Editing a minibinder against a Bacillota RNA pseudouridylate synthase

The target is an RNA pseudouridylate synthase from Bacillota, possibly a single domain of it.

Target sequence: MKILYEDAVMLAAVKPQGMPAQADKTGDLDLLSALEEYTGQPLGLLHRLDRPVGGVMLFAKEKRAEAFLAKEIQEHRLKKAYLTVLCGRLPAAEGGLEDYLLKNARTNLSEVVSKERKGAKRAALRYRRLAEEETEQGVLTLAEIELETGRHHQIRVQTAHAGVPIWGDKKYNKGVPKRGKTEIALWSYRLEGIHPDTKQPFSFTAKPEGEPFSLFSEELTEL

Starting binder sequence: MSEEQRDFARVFAQAMRNMARRGASPEERYRLLYRFAKFARRYYPDPEELDRLLQEIFEELRRQ

Computed backbone of the complex, before any changes:
């Protein structure tokens, strides 16, 4: 975990892959608890990343800043971008996915359903293809994803439904063993928003490292 | 040892220093260390990587 930015009202950090964002029933070390000890104070959790997903996260250090940033997230004024490596080809260099998702509370998995299904929630994202790489296992696509919505497992289930599941996704990519050391190729790359006090724009970025992102090191360097 | 591991060691060492400064109990300090060790063993299973991470934490604590 790395501190990207810290002032009196907010903190941006890099979550390691495999670390929970907050305490759960496993009792494993979580990022929120570690950062609360690091700062010596309580922090506001503004958003979450799935346990295997790494990258940029933003925390509030004051209740007023927490309320401000939570509203910016709710109103879609905080922009979240992800990097991912997909198994397969996207149909275009730019596009979007729009689906309706239903979370199964027993399995903790999401699935694409019809919009008429009771409890279905709209899930939308935009994508930009950055590169493709031919491999012995097929085509891998590096893509940037911008979320319009933030549904449970959204990127993972929508890309799998579109026939381009995320490399290393143990839950939504049938080609990936459930046991093993591979981590999902999904990374919170950039958060952009407005500072709670100064009202100046901020942009926090962190690039992923390691397999399979290393196949695209030249493209990632140019970002 | 990766830059990510160095950054992790730095943040964790600072957390340990802050616990000491605020007078955290031995039980609180042990609990944080135990949770860290459990995470490190799971996600850095290579013994050499783990040893390097521990060495970096000790070096960070000495810089205090």
């Amino acid at each position: 975990m790395k501190i990207l930015y810290e002032d009196a009202v907010m903190l941006a950090a890099v979550k390691p892959q495999g670390m929970p964002a907050q305490a759960d029933k496993t009792g494993d070390l979580d990022l929120l608890s570690a950062l609360e000890e690091y700062t010596g104070q309580p922090l506001g959790l503004l958003h979450r990343l799935d346990r295997p997903v790494g990258g940029v996260m933003l925390f509030a250090k004051e209740k007023r800043a927490e309320a401000f940033l939570a509203k910016e997230i709710q109103e879609h004024r905080l922009k979240k971008a992800y990097l991912t490596v997909l198994c397969g080809r996207l149909p275009a260099a730019e596009g979007g996915l729009e689906d309706y998702l239903l979370k199964n509370a027993r399995t903790n998995l999401s699935e694409v359903v019809s919009k008429e299904r009771k409890g279905a929630k709209r899930a939308a994202l935009r994508y930009r293809r950055l590169a493709e790489e031919e491999t012995e296992q097929g085509v891998l696509t590096l893509a940037e994803i911008e979320l319009e919505t933030g549904r449970h497992h959204q990127i993972r289930v929508q890309t799998a439904h579109a026939g381009v599941p995320i490399w290393g996704d143990k839950k939504y990519n049938k080609g990936v063993p459930k046991r093993g050391k591979t981590e999902i190729a999904l990374w919170s790359y950039r958060l952009e928003g407005i500072h709670p006090d100064t009202k100046q724009p901020f942009s926090f970025t962190a690039k992923p490292e390691g397999e399979p992102f290393s196949l695209f090191s030249e493209e990632l360097t140019e970002l | 040892m990766s830059e990510e591991q160095r950054d992790f060691a730095r943040v964790f060492a600072q957390a340990m220093r802050n616990m000491a400064r605020r007078g955290a109990s031995p039980e609180e300090r042990y609990r944080l260390l135990y949770r860290f060790a459990k995470f490190a063993r799971r996600y850095y299973p290579d013994p050499e990587e783990l040893d390097r991470l521990l060495q970096e934490i000790f070096e960070e604590l000495r810089r205090q």

All structures and binding outcomes here are computed predictions, not measurements.

Problem: Is the K38N candidate predicted to gain or lose affinity relative to the starting binder?

Solution: Likely neither, so the starting binder stays. K38, on the binder's second helix, forms a salt bridge with target D28, while the shorter, neutral asparagine finds no steady partner. The bridge appears dispensable here.

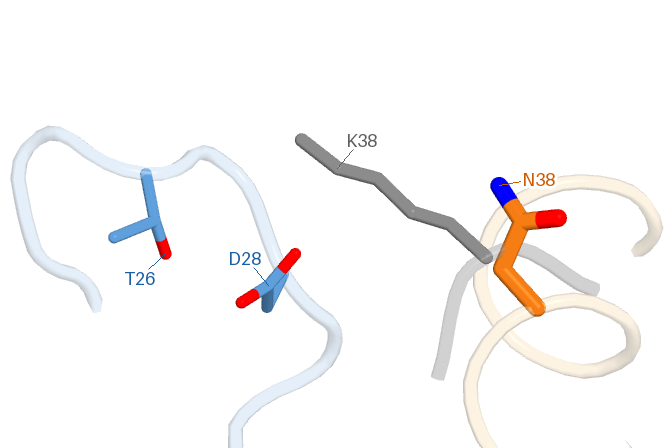
K38N near target T26 and D28, with the old side chain gray, the new one orange and target residues blue. Throughout, dashed lines are the polar contacts of just the one model drawn; the description keeps to bonds found in a majority of the models.

Problem: Would R35W be a gain or a loss for predicted binding?

Solution: A loss, and the edit is dropped. Binder R35, on the second helix, hydrogen-bonds to the backbone of target G27 and D28, pairs with D30 and rests on L29. Tryptophan lies against target M19 and L29 but gives up those polar links. The binder shifts, making new contacts through R10 and R31 while losing others at D7, F8 and K38. This acidic loop seems better served by arginine.

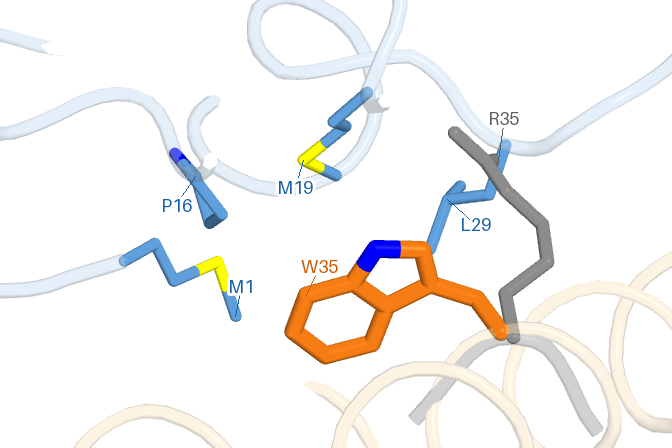
R35W with target M1, P16, M19 and L29, the old binder overlaid on the new pose.

Problem: Can the N18L candidate out-bind the best design so far in the model?

Solution: No, it falls far short. N18, on the binder's first helix, hydrogen-bonds to the backbone of target Y38 near the end of a helix. Leucine is similar in size but cannot make that bond, and the candidate has no reliable predicted placement on the target.

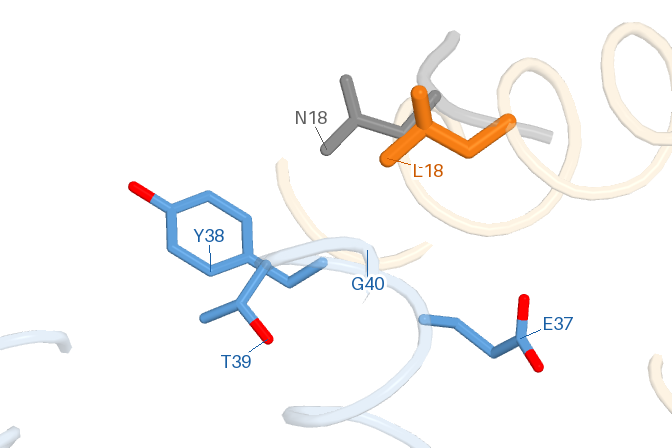
N18L beside target E37, Y38, T39 and G40.

Problem: Is V11E predicted to gain or lose affinity?

Solution: It is predicted to lose a great deal. Binder V11, on the first helix, sits against the hydrophobic side chains of target M1, I3 and Y38. With glutamate, the model cannot settle on a binding arrangement, probably because burying a charge in this patch is costly.

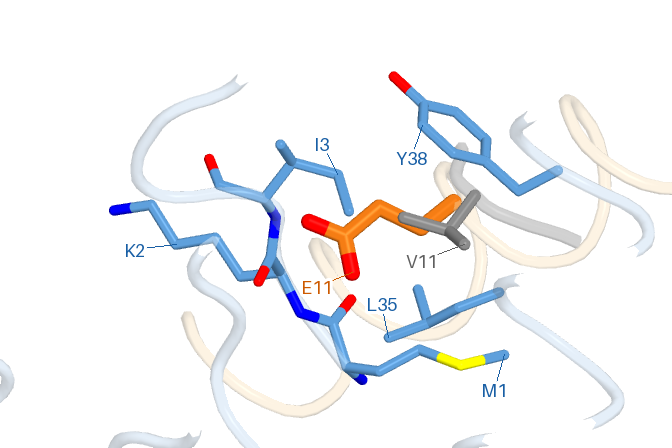
V11E overlaid on the earlier pose, with target M1, K2, I3, L35 and Y38.

Problem: Would V11I be a gain or a loss for predicted binding?

Solution: A gain, and this becomes the best design so far. Isoleucine touches target M1, I3 and Y38 just as valine does, and its extra carbon plausibly fills the patch better. Nearby, binder E4 gains a hydrogen bond to the backbone of target M1, while binder F8 loses one. The next candidate builds on V11I.

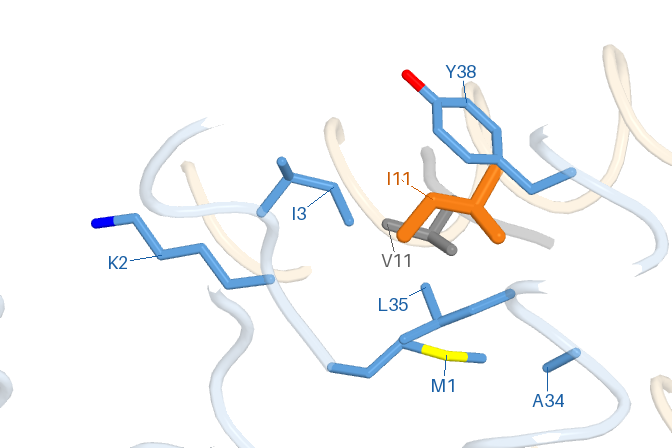
V11I among target M1, K2, I3, A34, L35 and Y38.

Problem: Can the F39L candidate out-bind the best design so far in the model?

Solution: No, it ties and is not kept. On the binder's second helix, F39 spans target M1, P16, M19 and L29, whereas leucine reaches only M19. Binder R42 trades an unfavorable approach to target R51 for a salt bridge with E183, which may compensate, although binder E4 also nears the like-charged target E209.

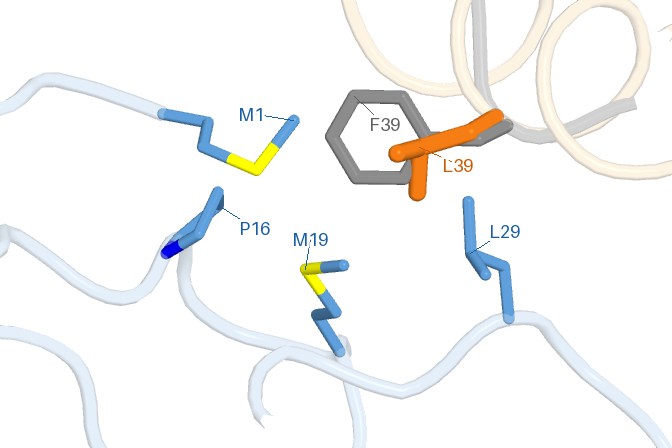
F39L with target M1, P16, M19 and L29.

Problem: Is the E4S candidate expected to gain or lose affinity?

Solution: Likely neither, so E4 stays. Near the start of the binder's first helix, E4 lies against target M1 and hydrogen-bonds to its backbone. Serine keeps the bond without the packing, suggesting that neither length nor charge is essential here.

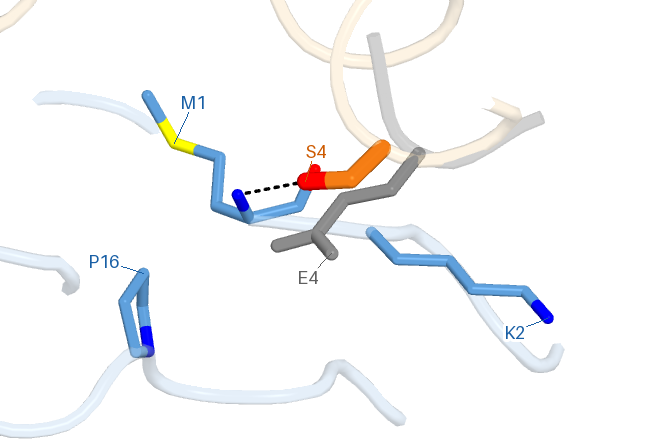
E4S near target M1, K2 and P16.

Problem: Would R42S be a gain or a loss for predicted binding?

Solution: Neither one, and R42 stays. This residue on the binder's second helix sits close to target R51, another positive charge. Serine removes that pairing but makes no lasting contact of its own. Any repulsion is probably mild.

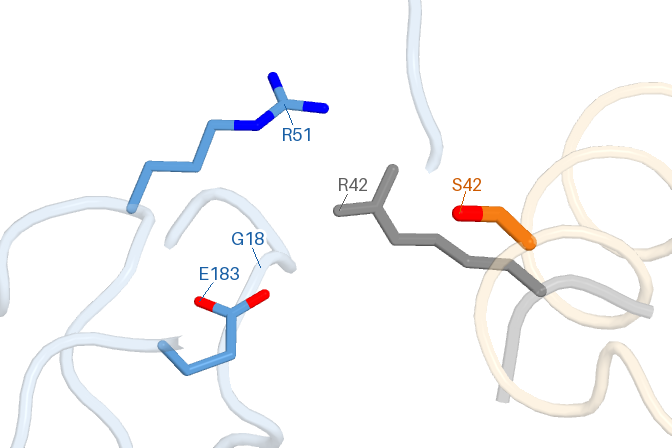
R42S near target G18, R51 and E183.

Problem: Can the E3V candidate out-bind the best design so far in the model?

Solution: No, it ties. Binder E3, at the start of the first helix, forms a salt bridge with target K2, which valine only grazes. The bridge seems to add little in this design, perhaps because water competes for charges at the edge of an interface.

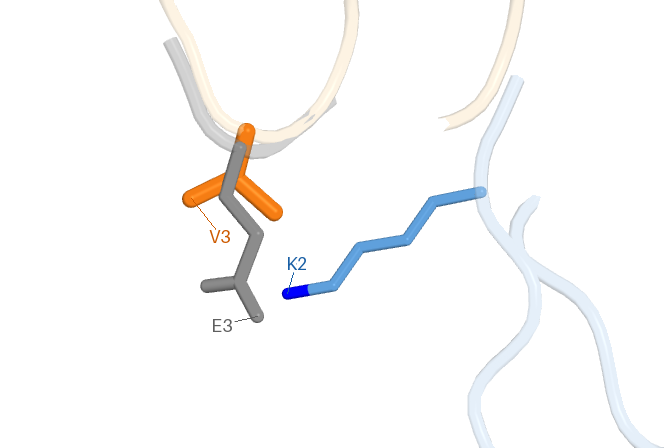
E3V beside target K2.

Problem: Is N18D expected to gain or lose affinity?

Solution: A large loss is expected. Binder N18 now hydrogen-bonds to the backbone of target E37 and Y38 and rests against G40. With aspartate, no dependable complex emerges. Aspartate has nearly the same shape, but its charged side chain cannot donate hydrogen bonds to backbone carbonyls. Leucine cannot either, which points to asparagine's amide donor as the feature that matters.

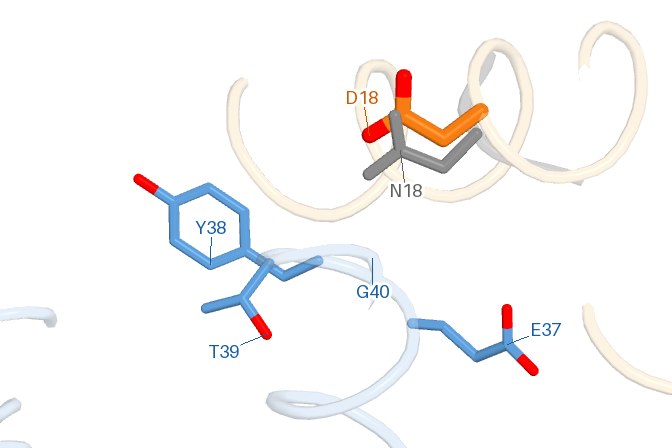
N18D overlaid on the earlier pose, with target E37, Y38, T39 and G40.

Problem: Would E4F be a gain or a loss for predicted binding?

Solution: A loss. Phenylalanine touches target M1, K2 and V14, but the hydrogen bond from binder E4 to the M1 backbone disappears, and binder Y43 loses contact with target P16. The bulky ring may disturb the fit, so touching more of the target need not help.

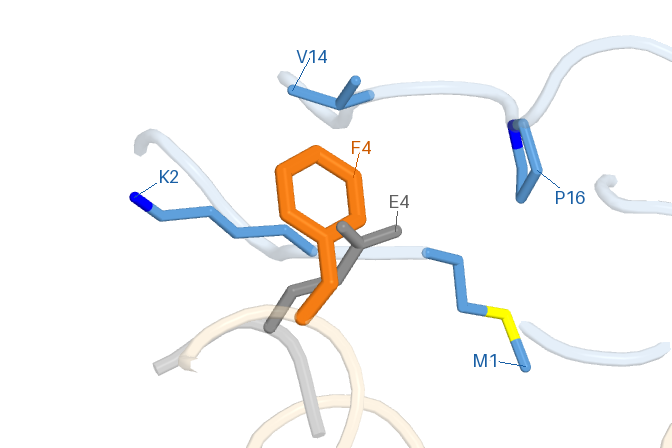
E4F with target M1, K2, V14 and P16.

Problem: Can the E3M candidate out-bind the best design so far in the model?

Solution: No, it ties and is set aside. Methionine gives up the salt bridge between binder E3 and target K2 and holds no steady contact. As with valine, this design appears to manage without the charge.

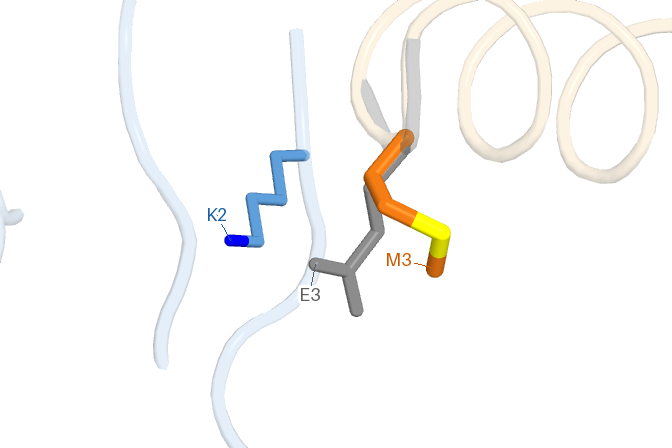
E3M beside target K2.

Problem: Is the E4D candidate predicted to gain or lose affinity?

Solution: Likely neither, so E4 stays. The shorter aspartate only brushes target M1 and loses glutamate's hydrogen bond to its backbone, while binder R42 gains a salt bridge with target E183. The changes may offset each other, but the tie cautions against blaming the E4F result on that hydrogen bond alone.

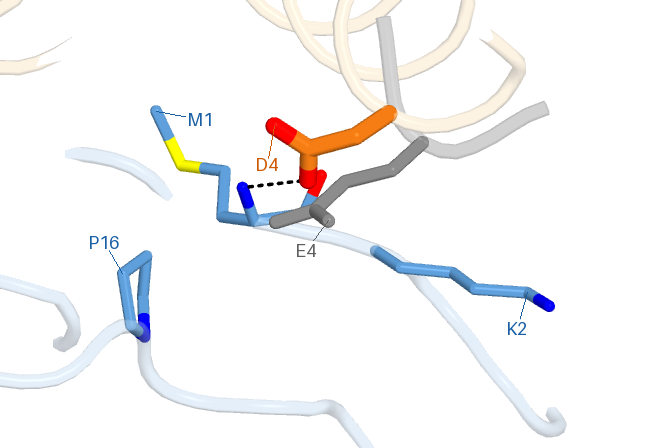
E4D near target M1, K2 and P16.

Problem: Would Y34N be a gain or a loss for predicted binding?

Solution: A gain, and V11I+Y34N becomes the best design so far. Neither tyrosine nor asparagine at this position on the binder's second helix makes steady contact with the target, so the contacts do not explain the result. An indirect effect on the binder's shape is possible.

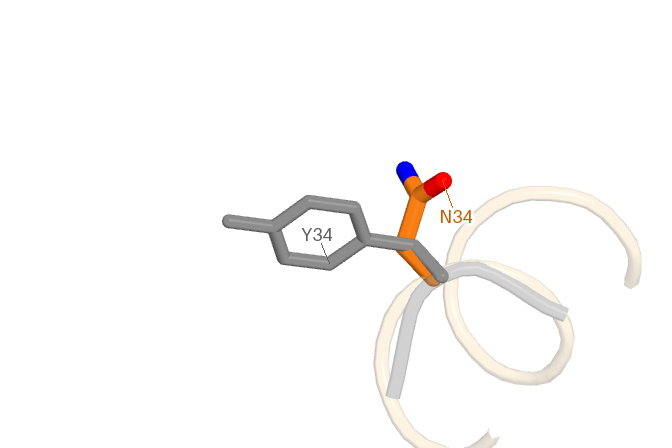
Y34N on the binder, with no target residue close enough to be drawn.

Problem: Can the K38Y candidate out-bind the best design so far in the model?

Solution: No, it falls far short. Tyrosine replaces the salt bridge between binder K38 and target D28 with a glancing contact. Since K38N loses the same bridge without penalty, that loss is an incomplete explanation. The ring may suit this site poorly, or the bridge may matter more alongside V11I+Y34N.

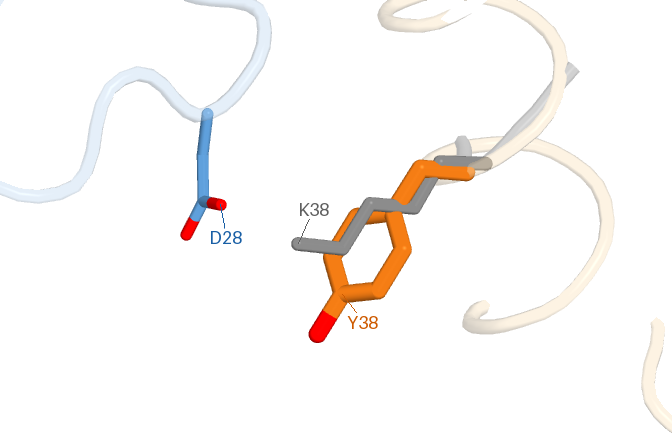
K38Y beside target D28.

Problem: Is F36L predicted to gain or lose affinity?

Solution: A large loss is predicted. F36, on the binder's second helix, presses against target L29 and A34, while leucine hardly reaches L29. Binder D7 also loses its hydrogen bond to the backbone of target I3, and binder F39 leaves target M1. The larger ring probably fills space that helps seat both helices.

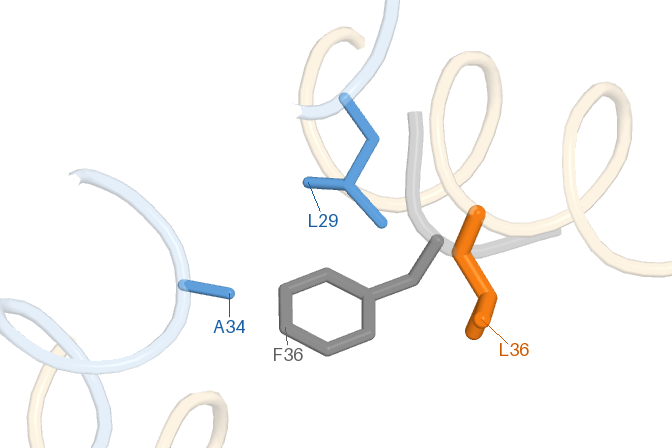
F36L with target L29 and A34.

Problem: Would E3M, now added to V11I+Y34N, be a gain or a loss for predicted binding?

Solution: A loss. Binder E3 here both packs against target K2 and forms a salt bridge with it. Methionine does neither, and the bond from binder D7 to the target I3 backbone also goes. The same edit ties before Y34N is present, so its cost appears to depend on the rest of the design.

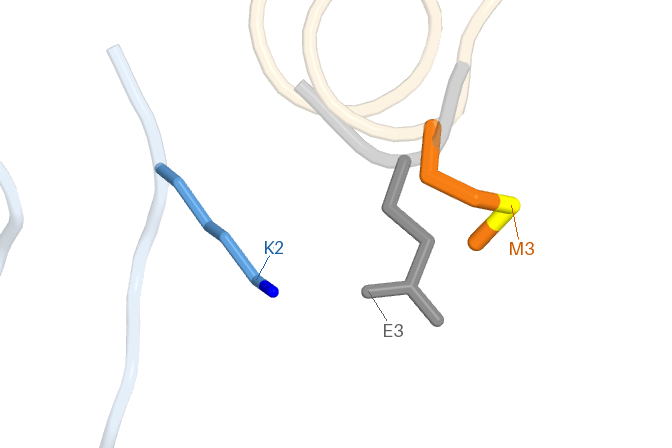
E3M in the V11I+Y34N binder, beside target K2.

Problem: Can the E4Q candidate out-bind the best design so far in the model?

Solution: No, it falls short. Binder E4 rests on target M1, whereas glutamine only skims M1 and E209. Binder D7 loses its bond to the target I3 backbone, and binder F39 its contact with M1. Neutral serine is tolerated in the earlier design, so charge alone is not a clear explanation; this design may be more sensitive to the fit around M1.

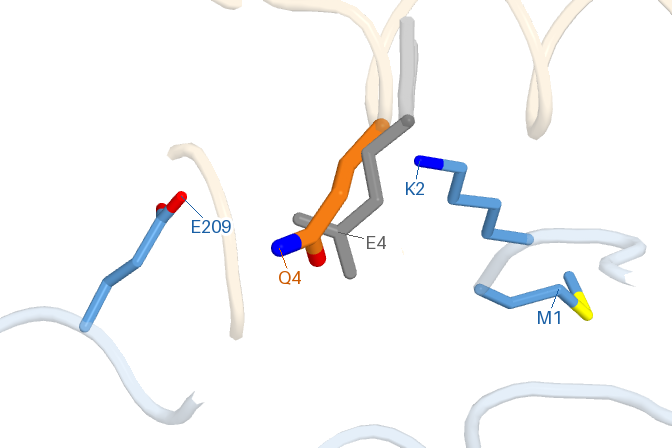
E4Q near target M1, K2 and E209.

The best design overall is V11I+Y34N, with a confidently modelled interface and far better predicted binding than the starting binder.

Final binder sequence: MSEEQRDFARIFAQAMRNMARRGASPEERYRLLNRFAKFARRYYPDPEELDRLLQEIFEELRRQ

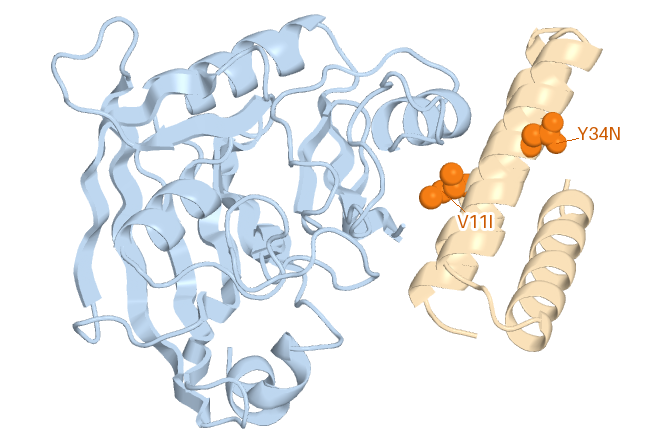
The whole final complex, with the target pale blue, the binder pale orange and the side chains changed by V11I+Y34N as orange spheres.

On the binder's first helix, the predictions favor a hydrophobic residue at position 11, isoleucine over valine, against target M1, I3 and Y38. They favor asparagine at 18, bonding to the backbone of target E37 and Y38. Glutamate at 11 and leucine or aspartate at 18 are the substitutions to avoid there.

On the second helix, they favor arginine over tryptophan at 35 for the target loop from G27 to D30, and phenylalanine over leucine at 36 for target L29 and A34. Asparagine is preferred to tyrosine at 34, for reasons the contacts leave open. Positions 38, 39 and 42 each tolerate a smaller residue in earlier designs, though tyrosine at 38 is best avoided.

Near target M1 and K2, the predictions favor keeping glutamate at binder positions 3 and 4, and avoiding phenylalanine at 4. These positions accept several substitutions before Y34N is added, but neither E3M nor E4Q afterward, so a tolerated edit is worth rechecking whenever the design changes.